Biochemist: The target is a PqqD family protein from Bacillaceae: MDKYIRNEQYDVTTNFDNEWIILNTDRFTVTKINDIGGFCWTLLKQPQSVHTLTQAIKQEYVEVNESIEKDIHHFLSELLTLNLINYAS

The starting binder is a nanobody: QVQLVESGGGLVRTGGSLRLSCAASGSSLTILRSKWYRQAPGLQREWIATILFGFFEAYASSVEGRFTGSRENEETVYLYLNNLEPEDTAVYYCEVLISETGRNYWGQGTQVTVSS

Predicted structure:
């Protein structure tokens, strides 16, 4: 089971709406993470898997889409593409 | 069969705004993610935005603050183009991930032309 962790090399701030804003100056991108993504981003300070993130979301939120595990998989895949997370051992 | 319809392009003056639309046709479809690209004549296609609804949105620095992705409902997504410049002239493409199929689908593109 693959685990993932935040790439800590980028500056991270929050804005007025409590969104995480990540500037990737190597690729010239700005990423805003919120809602369920922001909850996951907080947890990714430590190694996480699709399973552990999915379980944490189910414990935190009252209504969770039945496809949430698949959505988390896509979320992590996109964050890898943006170089915002790495595989963890 | 999923079909995507792109619309909302056109001719605008510098400083103008447009709302691009990408709509999936079919029963009970959910667009989980939209990606937006643009291509000027003779150039390679350029990624400009990714929106994973409920999770994050990411933009190329050249469009950040001016372009914003959203959705009207589960089957229709938008890209708002504000404060347009002549350098934004291109054919704009959407690519969407449909949750139910797990597959990506491309629109045919829509022309945006920004005049000085």

How does it sit on the target?

Structural biologist: All the structures and effects on binding here are computational predictions, not measurements. Numbering runs sequentially along each chain, without an antibody scheme.

The binder's CDR2 lies along a target strand, with backbone hydrogen bonds from binder F55, E57 and Y59 to target N34, K32 and V30, respectively. Framework S61 continues the pairing with target F28. Binder L52, F55 and F56 gather around F75 on a target helix, while R33 and K35 in CDR1 form salt bridges with target E78.

Biochemist: What happens with the binder mutation L32F?

Structural biologist: L32, in CDR1, rests against target D71 and H74. With phenylalanine, predicted affinity is essentially unchanged. The ring meets the same residues, so its extra bulk seems to add nothing, and leucine stays.

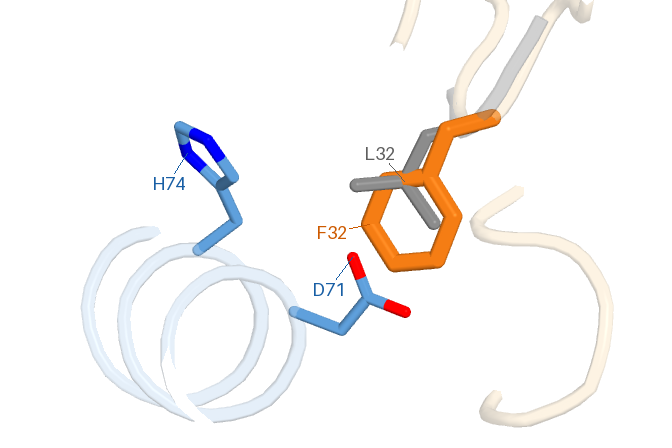
L32F beside target D71 and H74, with the old side chain gray, the new one orange and target residues blue. Dashes in these pictures mark polar contacts in a single prediction; the discussion ignores those that don't recur across predictions.

Biochemist: And A58N, in CDR2?

Structural biologist: A58 sits against target T31 and L82. Predicted affinity falls. Asparagine hydrogen-bonds to T31 and still touches L82, but binder K35 loses its salt bridge to target E78, and binder R33 and F56 lose packing against target E78 and L79, respectively. The larger side chain probably nudges the surrounding interface out of place.

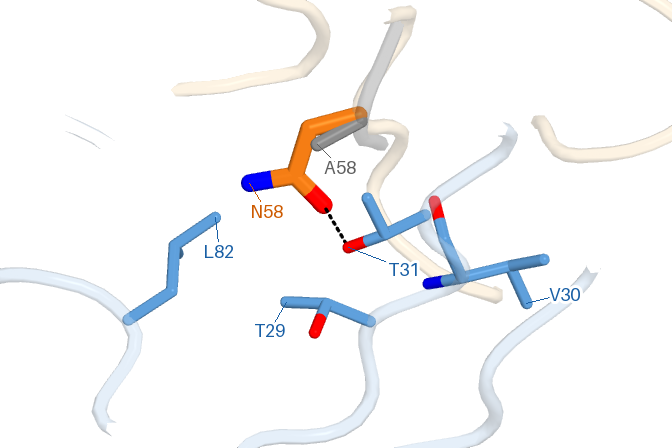
A58N with target T29, V30, T31 and L82.

Biochemist: What does L97K do?

Structural biologist: L97, in CDR3, leans on target H74. Lysine is expected to reduce affinity. It still reaches H74, but binder L32 loses contact with target D71 and H74, suggesting that a charge here unsettles the neighboring packing.

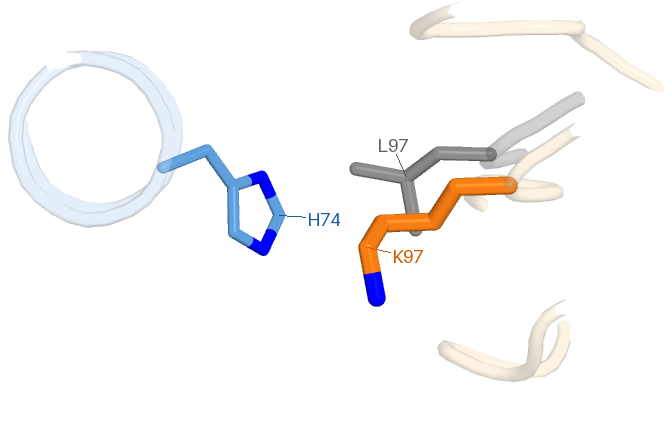
L97K next to target H74.

Biochemist: How about F55N?

Structural biologist: Besides its backbone bond to target N34, F55 nestles among target I36, G37, D71, I72 and F75. The mutation is predicted to be severely damaging. No reliable binding arrangement emerges, so I can't describe new contacts. A small polar amide presumably cannot replace the ring in this largely hydrophobic pocket.

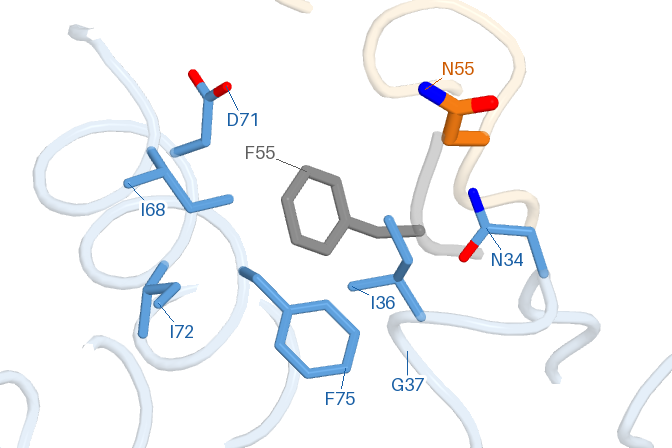
F55N with target residues including I36, G37, I72 and F75.

Biochemist: What about E57Y?

Structural biologist: E57, in CDR2, pairs with target K32 through the backbone. Predicted affinity falls with tyrosine. That hydrogen bond survives, so the contacts don't explain the drop, though losing a negative charge near a lysine or adding bulk could matter.

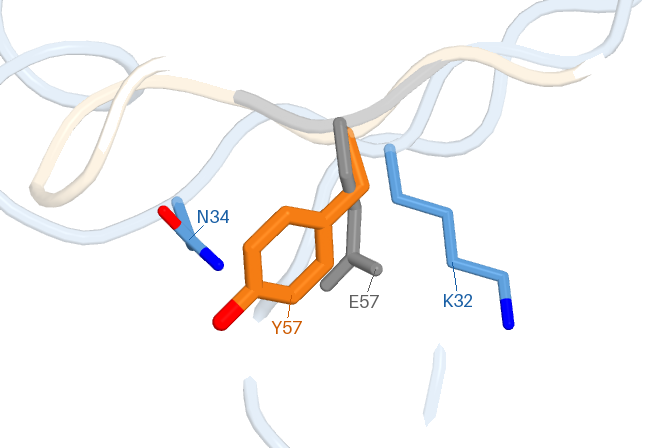
E57Y alongside target K32 and N34.

Biochemist: How does L32Q fare?

Structural biologist: This replaces the leucine lying against target D71 and H74. Predicted affinity rises, and the candidate becomes the running best. Glutamine only grazes D71, so no new interaction accounts for the gain. An amide may be comfortable beside these polar residues, but that is conjecture.

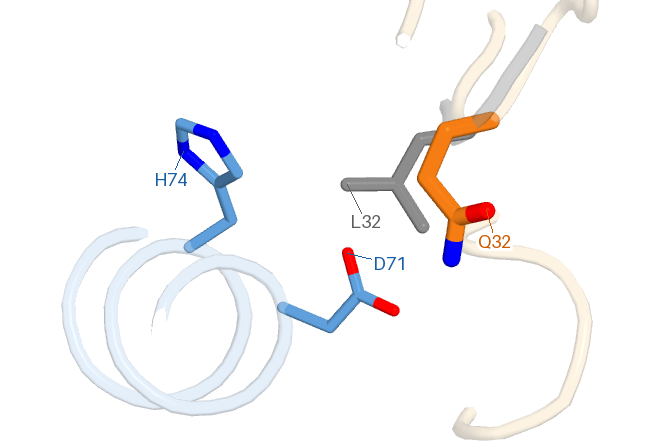
L32Q near target D71 and H74.

Biochemist: From there, what does Q32H do?

Structural biologist: Q32 has just that glancing contact with target D71. Histidine is expected to reduce affinity, so glutamine is kept. The new ring both presses against D71 and hydrogen-bonds to it. Such a bond may not repay the cost of stripping water from its partners.

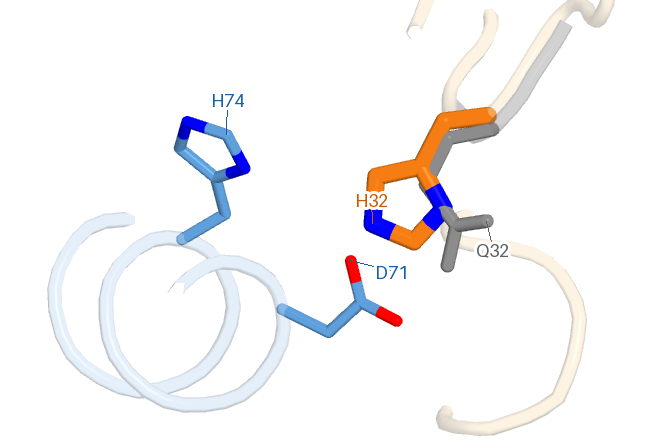
Q32H with target D71 and H74.

Biochemist: What about F56L, in CDR2?

Structural biologist: F56 lies between the target's strand, at T31 and I33, and its helix, at F75, E78, L79 and L82. Leucine is predicted to be advantageous, making L32Q+F56L the running best. It keeps the hydrophobic partners I33, F75, L79 and L82 while letting go of T31 and E78, and binder L52 now reaches target H74. A smaller hydrophobic residue may let the loop settle more comfortably.

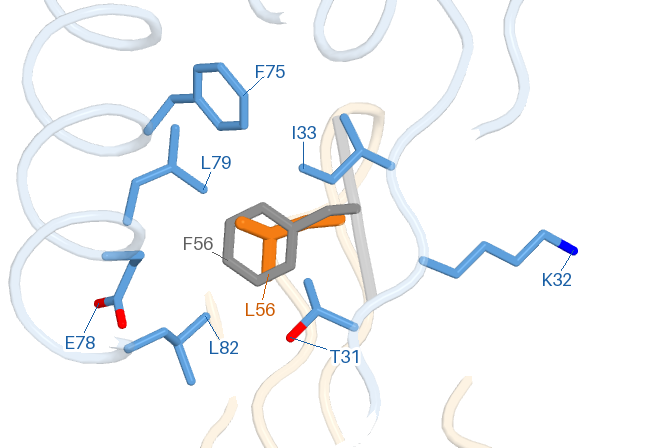
F56L among target residues including I33, F75, L79 and L82.

Biochemist: And E57S on that background?

Structural biologist: E57 still makes its backbone bond to target K32. Serine is predicted to be tolerated, without a gain, so glutamate stays. The bond persists, and the negative charge appears dispensable.

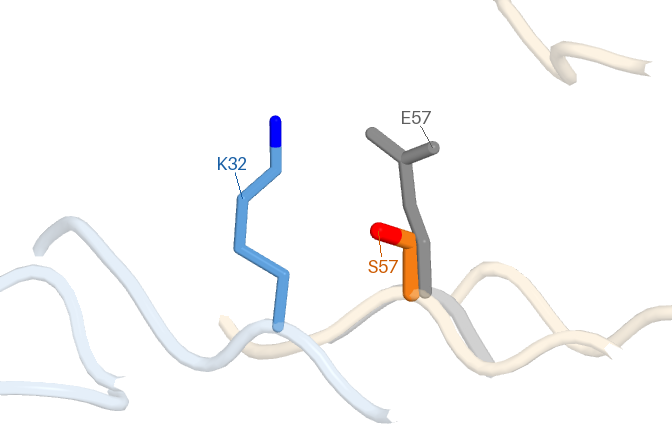
E57S beside target K32.

Biochemist: What comes of Y59W?

Structural biologist: Y59, in CDR2, pairs with the backbone of target V30. Predicted affinity holds about level, and the mutation isn't carried forward. Tryptophan preserves the pairing, and binder T50 comes to rest against target E78. Either aromatic residue seems to serve.

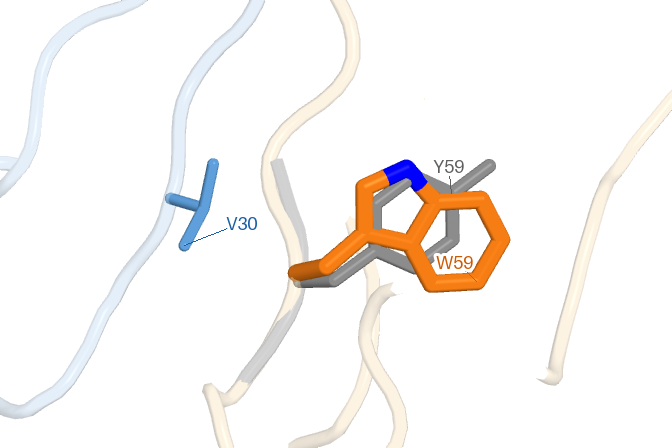
Y59W next to target V30.

Biochemist: What about T50K?

Structural biologist: T50, also in CDR2, only brushes target E78. Predicted affinity falls sharply, even though lysine lies against E78 and forms a salt bridge. Binder R33 and K35 already engage that glutamate, so another positive charge may be crowded or costly to bury.

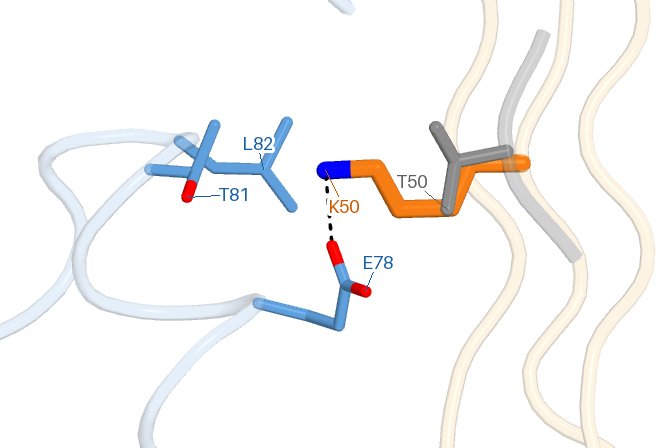
T50K with target E78, T81 and L82.

Biochemist: How does E57Y behave with L32Q+F56L in place?

Structural biologist: The glutamate's contact is again the backbone bond to target K32, and tyrosine is again predicted to be damaging. The bond remains, and binder T50 and L56 even gain packing against target E78 and T31, respectively, so the contacts offer no explanation. Since serine is tolerated, the ring's bulk is a likelier cause than the lost charge.

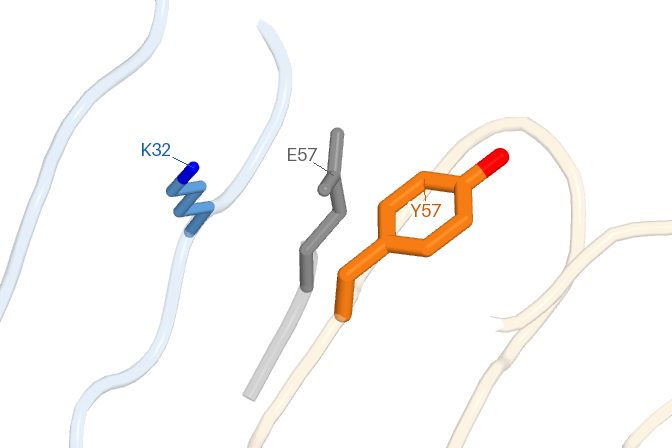
E57Y beside target K32.

Biochemist: And Y59E?

Structural biologist: This changes the tyrosine whose backbone bonds to target V30. It is expected to reduce affinity greatly, and the binder can no longer be placed with confidence. Given that tryptophan is tolerated, a large aromatic side chain may support the paired strand in a way that a charged glutamate cannot.

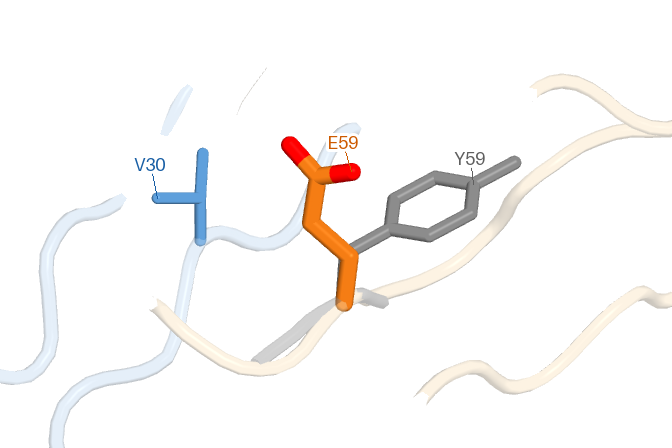
Y59E laid onto the earlier design's pose, near target V30.

Biochemist: What does L52K do?

Structural biologist: L52, in CDR2, touches target H74 and F75. Predicted affinity falls. Lysine keeps F75 and trades H74 for a salt bridge with target D71, while binder G54 gains backbone bonds to target I36 and G37. However, binder F55 loses target I72. The polar gains apparently fail to make up for disturbed hydrophobic packing.

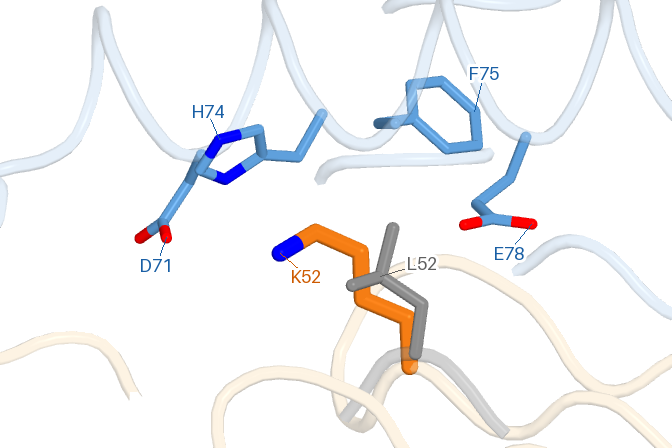
L52K with target D71, H74, F75 and E78.

Biochemist: And L52R?

Structural biologist: Starting from the same leucine on target H74 and F75, predicted affinity falls steeply. Arginine retains both and adds a salt bridge to target E78, but binder F55 parts from target I72, and binder L97 from target H74. A long, charged side chain probably disrupts the packing around it.

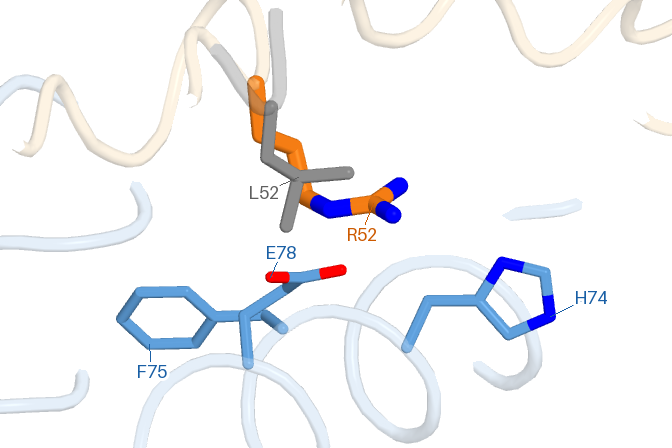
L52R beside target H74, F75 and E78.

Biochemist: What happens with F55W?

Structural biologist: F55 occupies the pocket lined by target I36, G37, D71, I72 and F75. Tryptophan is expected to enhance affinity, and it joins the running best. It keeps the backbone bond to target N34 and, while giving up I72, adds packing against target N34 and I68. Binder L56 also picks up target T31. The broader ring likely covers the pocket more fully, which fits the large predicted loss with asparagine.

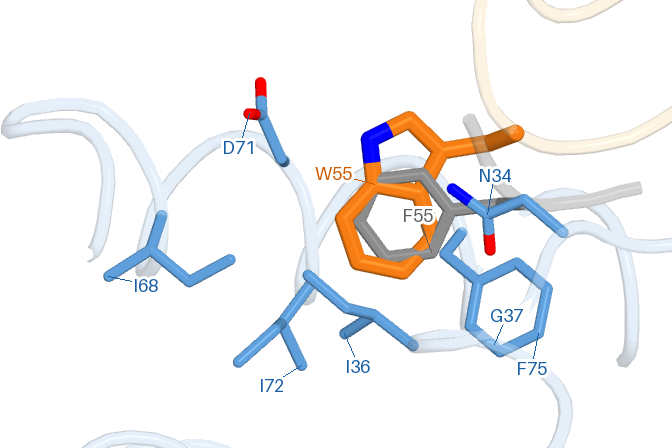
F55W among target residues including N34, I36, I68 and F75.

Biochemist: How about L52S?

Structural biologist: L52 still rests on target H74 and F75. Serine is predicted to be damaging, so leucine remains. The short side chain makes no consistent contact with the target. Together with lysine and arginine, this suggests that the position needs nonpolar bulk.

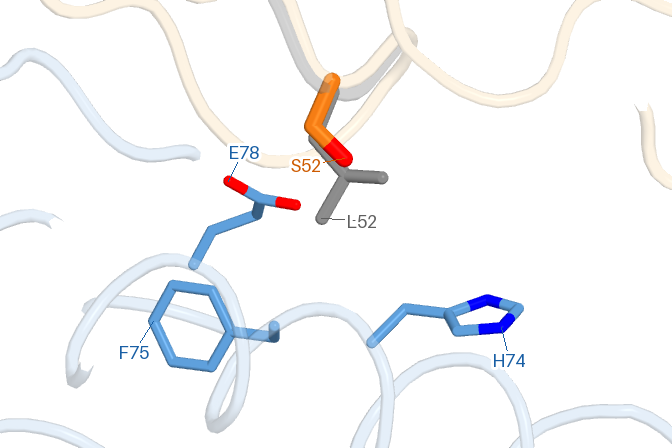
L52S with target H74, F75 and E78.

Biochemist: And Q32M?

Structural biologist: In the running best, Q32 lies against target H74. Methionine leaves predicted affinity about where it is, so glutamine stays. The H74 contact persists, and binder S99 gains a hydrogen bond to target K70 without evident benefit. Since nonpolar methionine matches glutamine here, polarity alone is unlikely to explain this position.

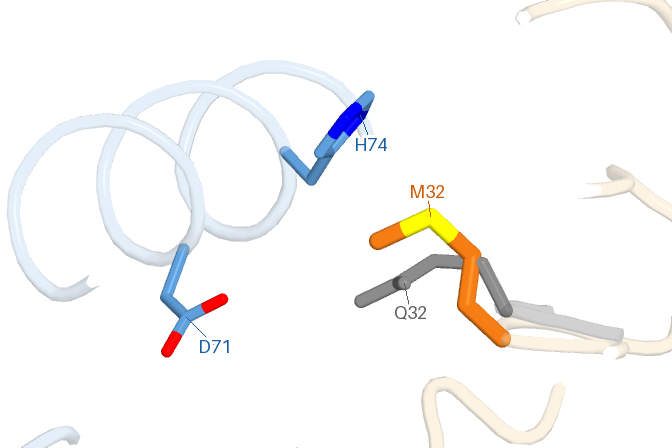
Q32M near target D71 and H74.

Biochemist: Which design comes out best overall?

Structural biologist: It is L32Q+F55W+F56L, with a confidently modelled interface and predicted affinity far above that of the starting design. Its sequence is: QVQLVESGGGLVRTGGSLRLSCAASGSSLTIQRSKWYRQAPGLQREWIATILFGWLEAYASSVEGRFTGSRENEETVYLYLNNLEPEDTAVYYCEVLISETGRNYWGQGTQVTVSS

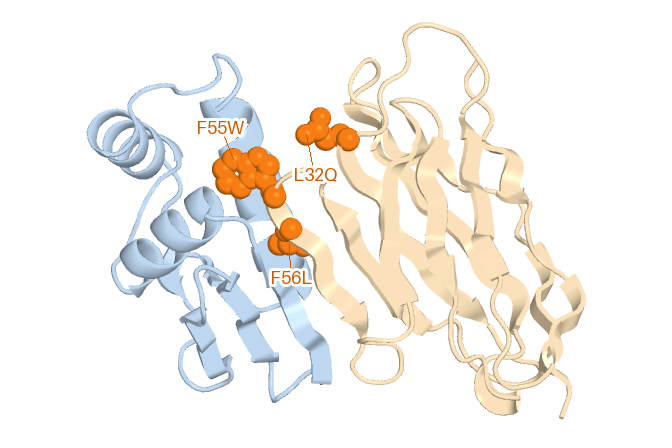
The whole final complex, with the target pale blue, the binder pale orange and the side chains changed by L32Q+F55W+F56L as orange spheres.

Biochemist: So what does this target want from a binder?

Structural biologist: The predictions favor a binder that pairs its backbone with the target from F28 to N34 and sets hydrophobic side chains around target F75. In the binder, that means a large aromatic at 55, preferably tryptophan, leucine at 52 and 56, and a small residue such as alanine at 58. Binder R33 and K35 supply salt bridges to target E78, and framework W47 and S61 extend the interface, although no candidate varies those residues.

Side chains appear to matter even where the contact is through the backbone. Binder position 59 favors an aromatic over glutamate, while 57 accepts glutamate or serine but disfavors tyrosine. At binder position 32, glutamine is preferred to leucine or histidine, and methionine does about as well as glutamine.

The predictions argue against a small polar residue at binder 52 or 55, asparagine at 58, and added positive charge at 50, 52 or 97. On this surface, they favor preserving the hydrophobic fit over gaining an extra salt bridge or hydrogen bond.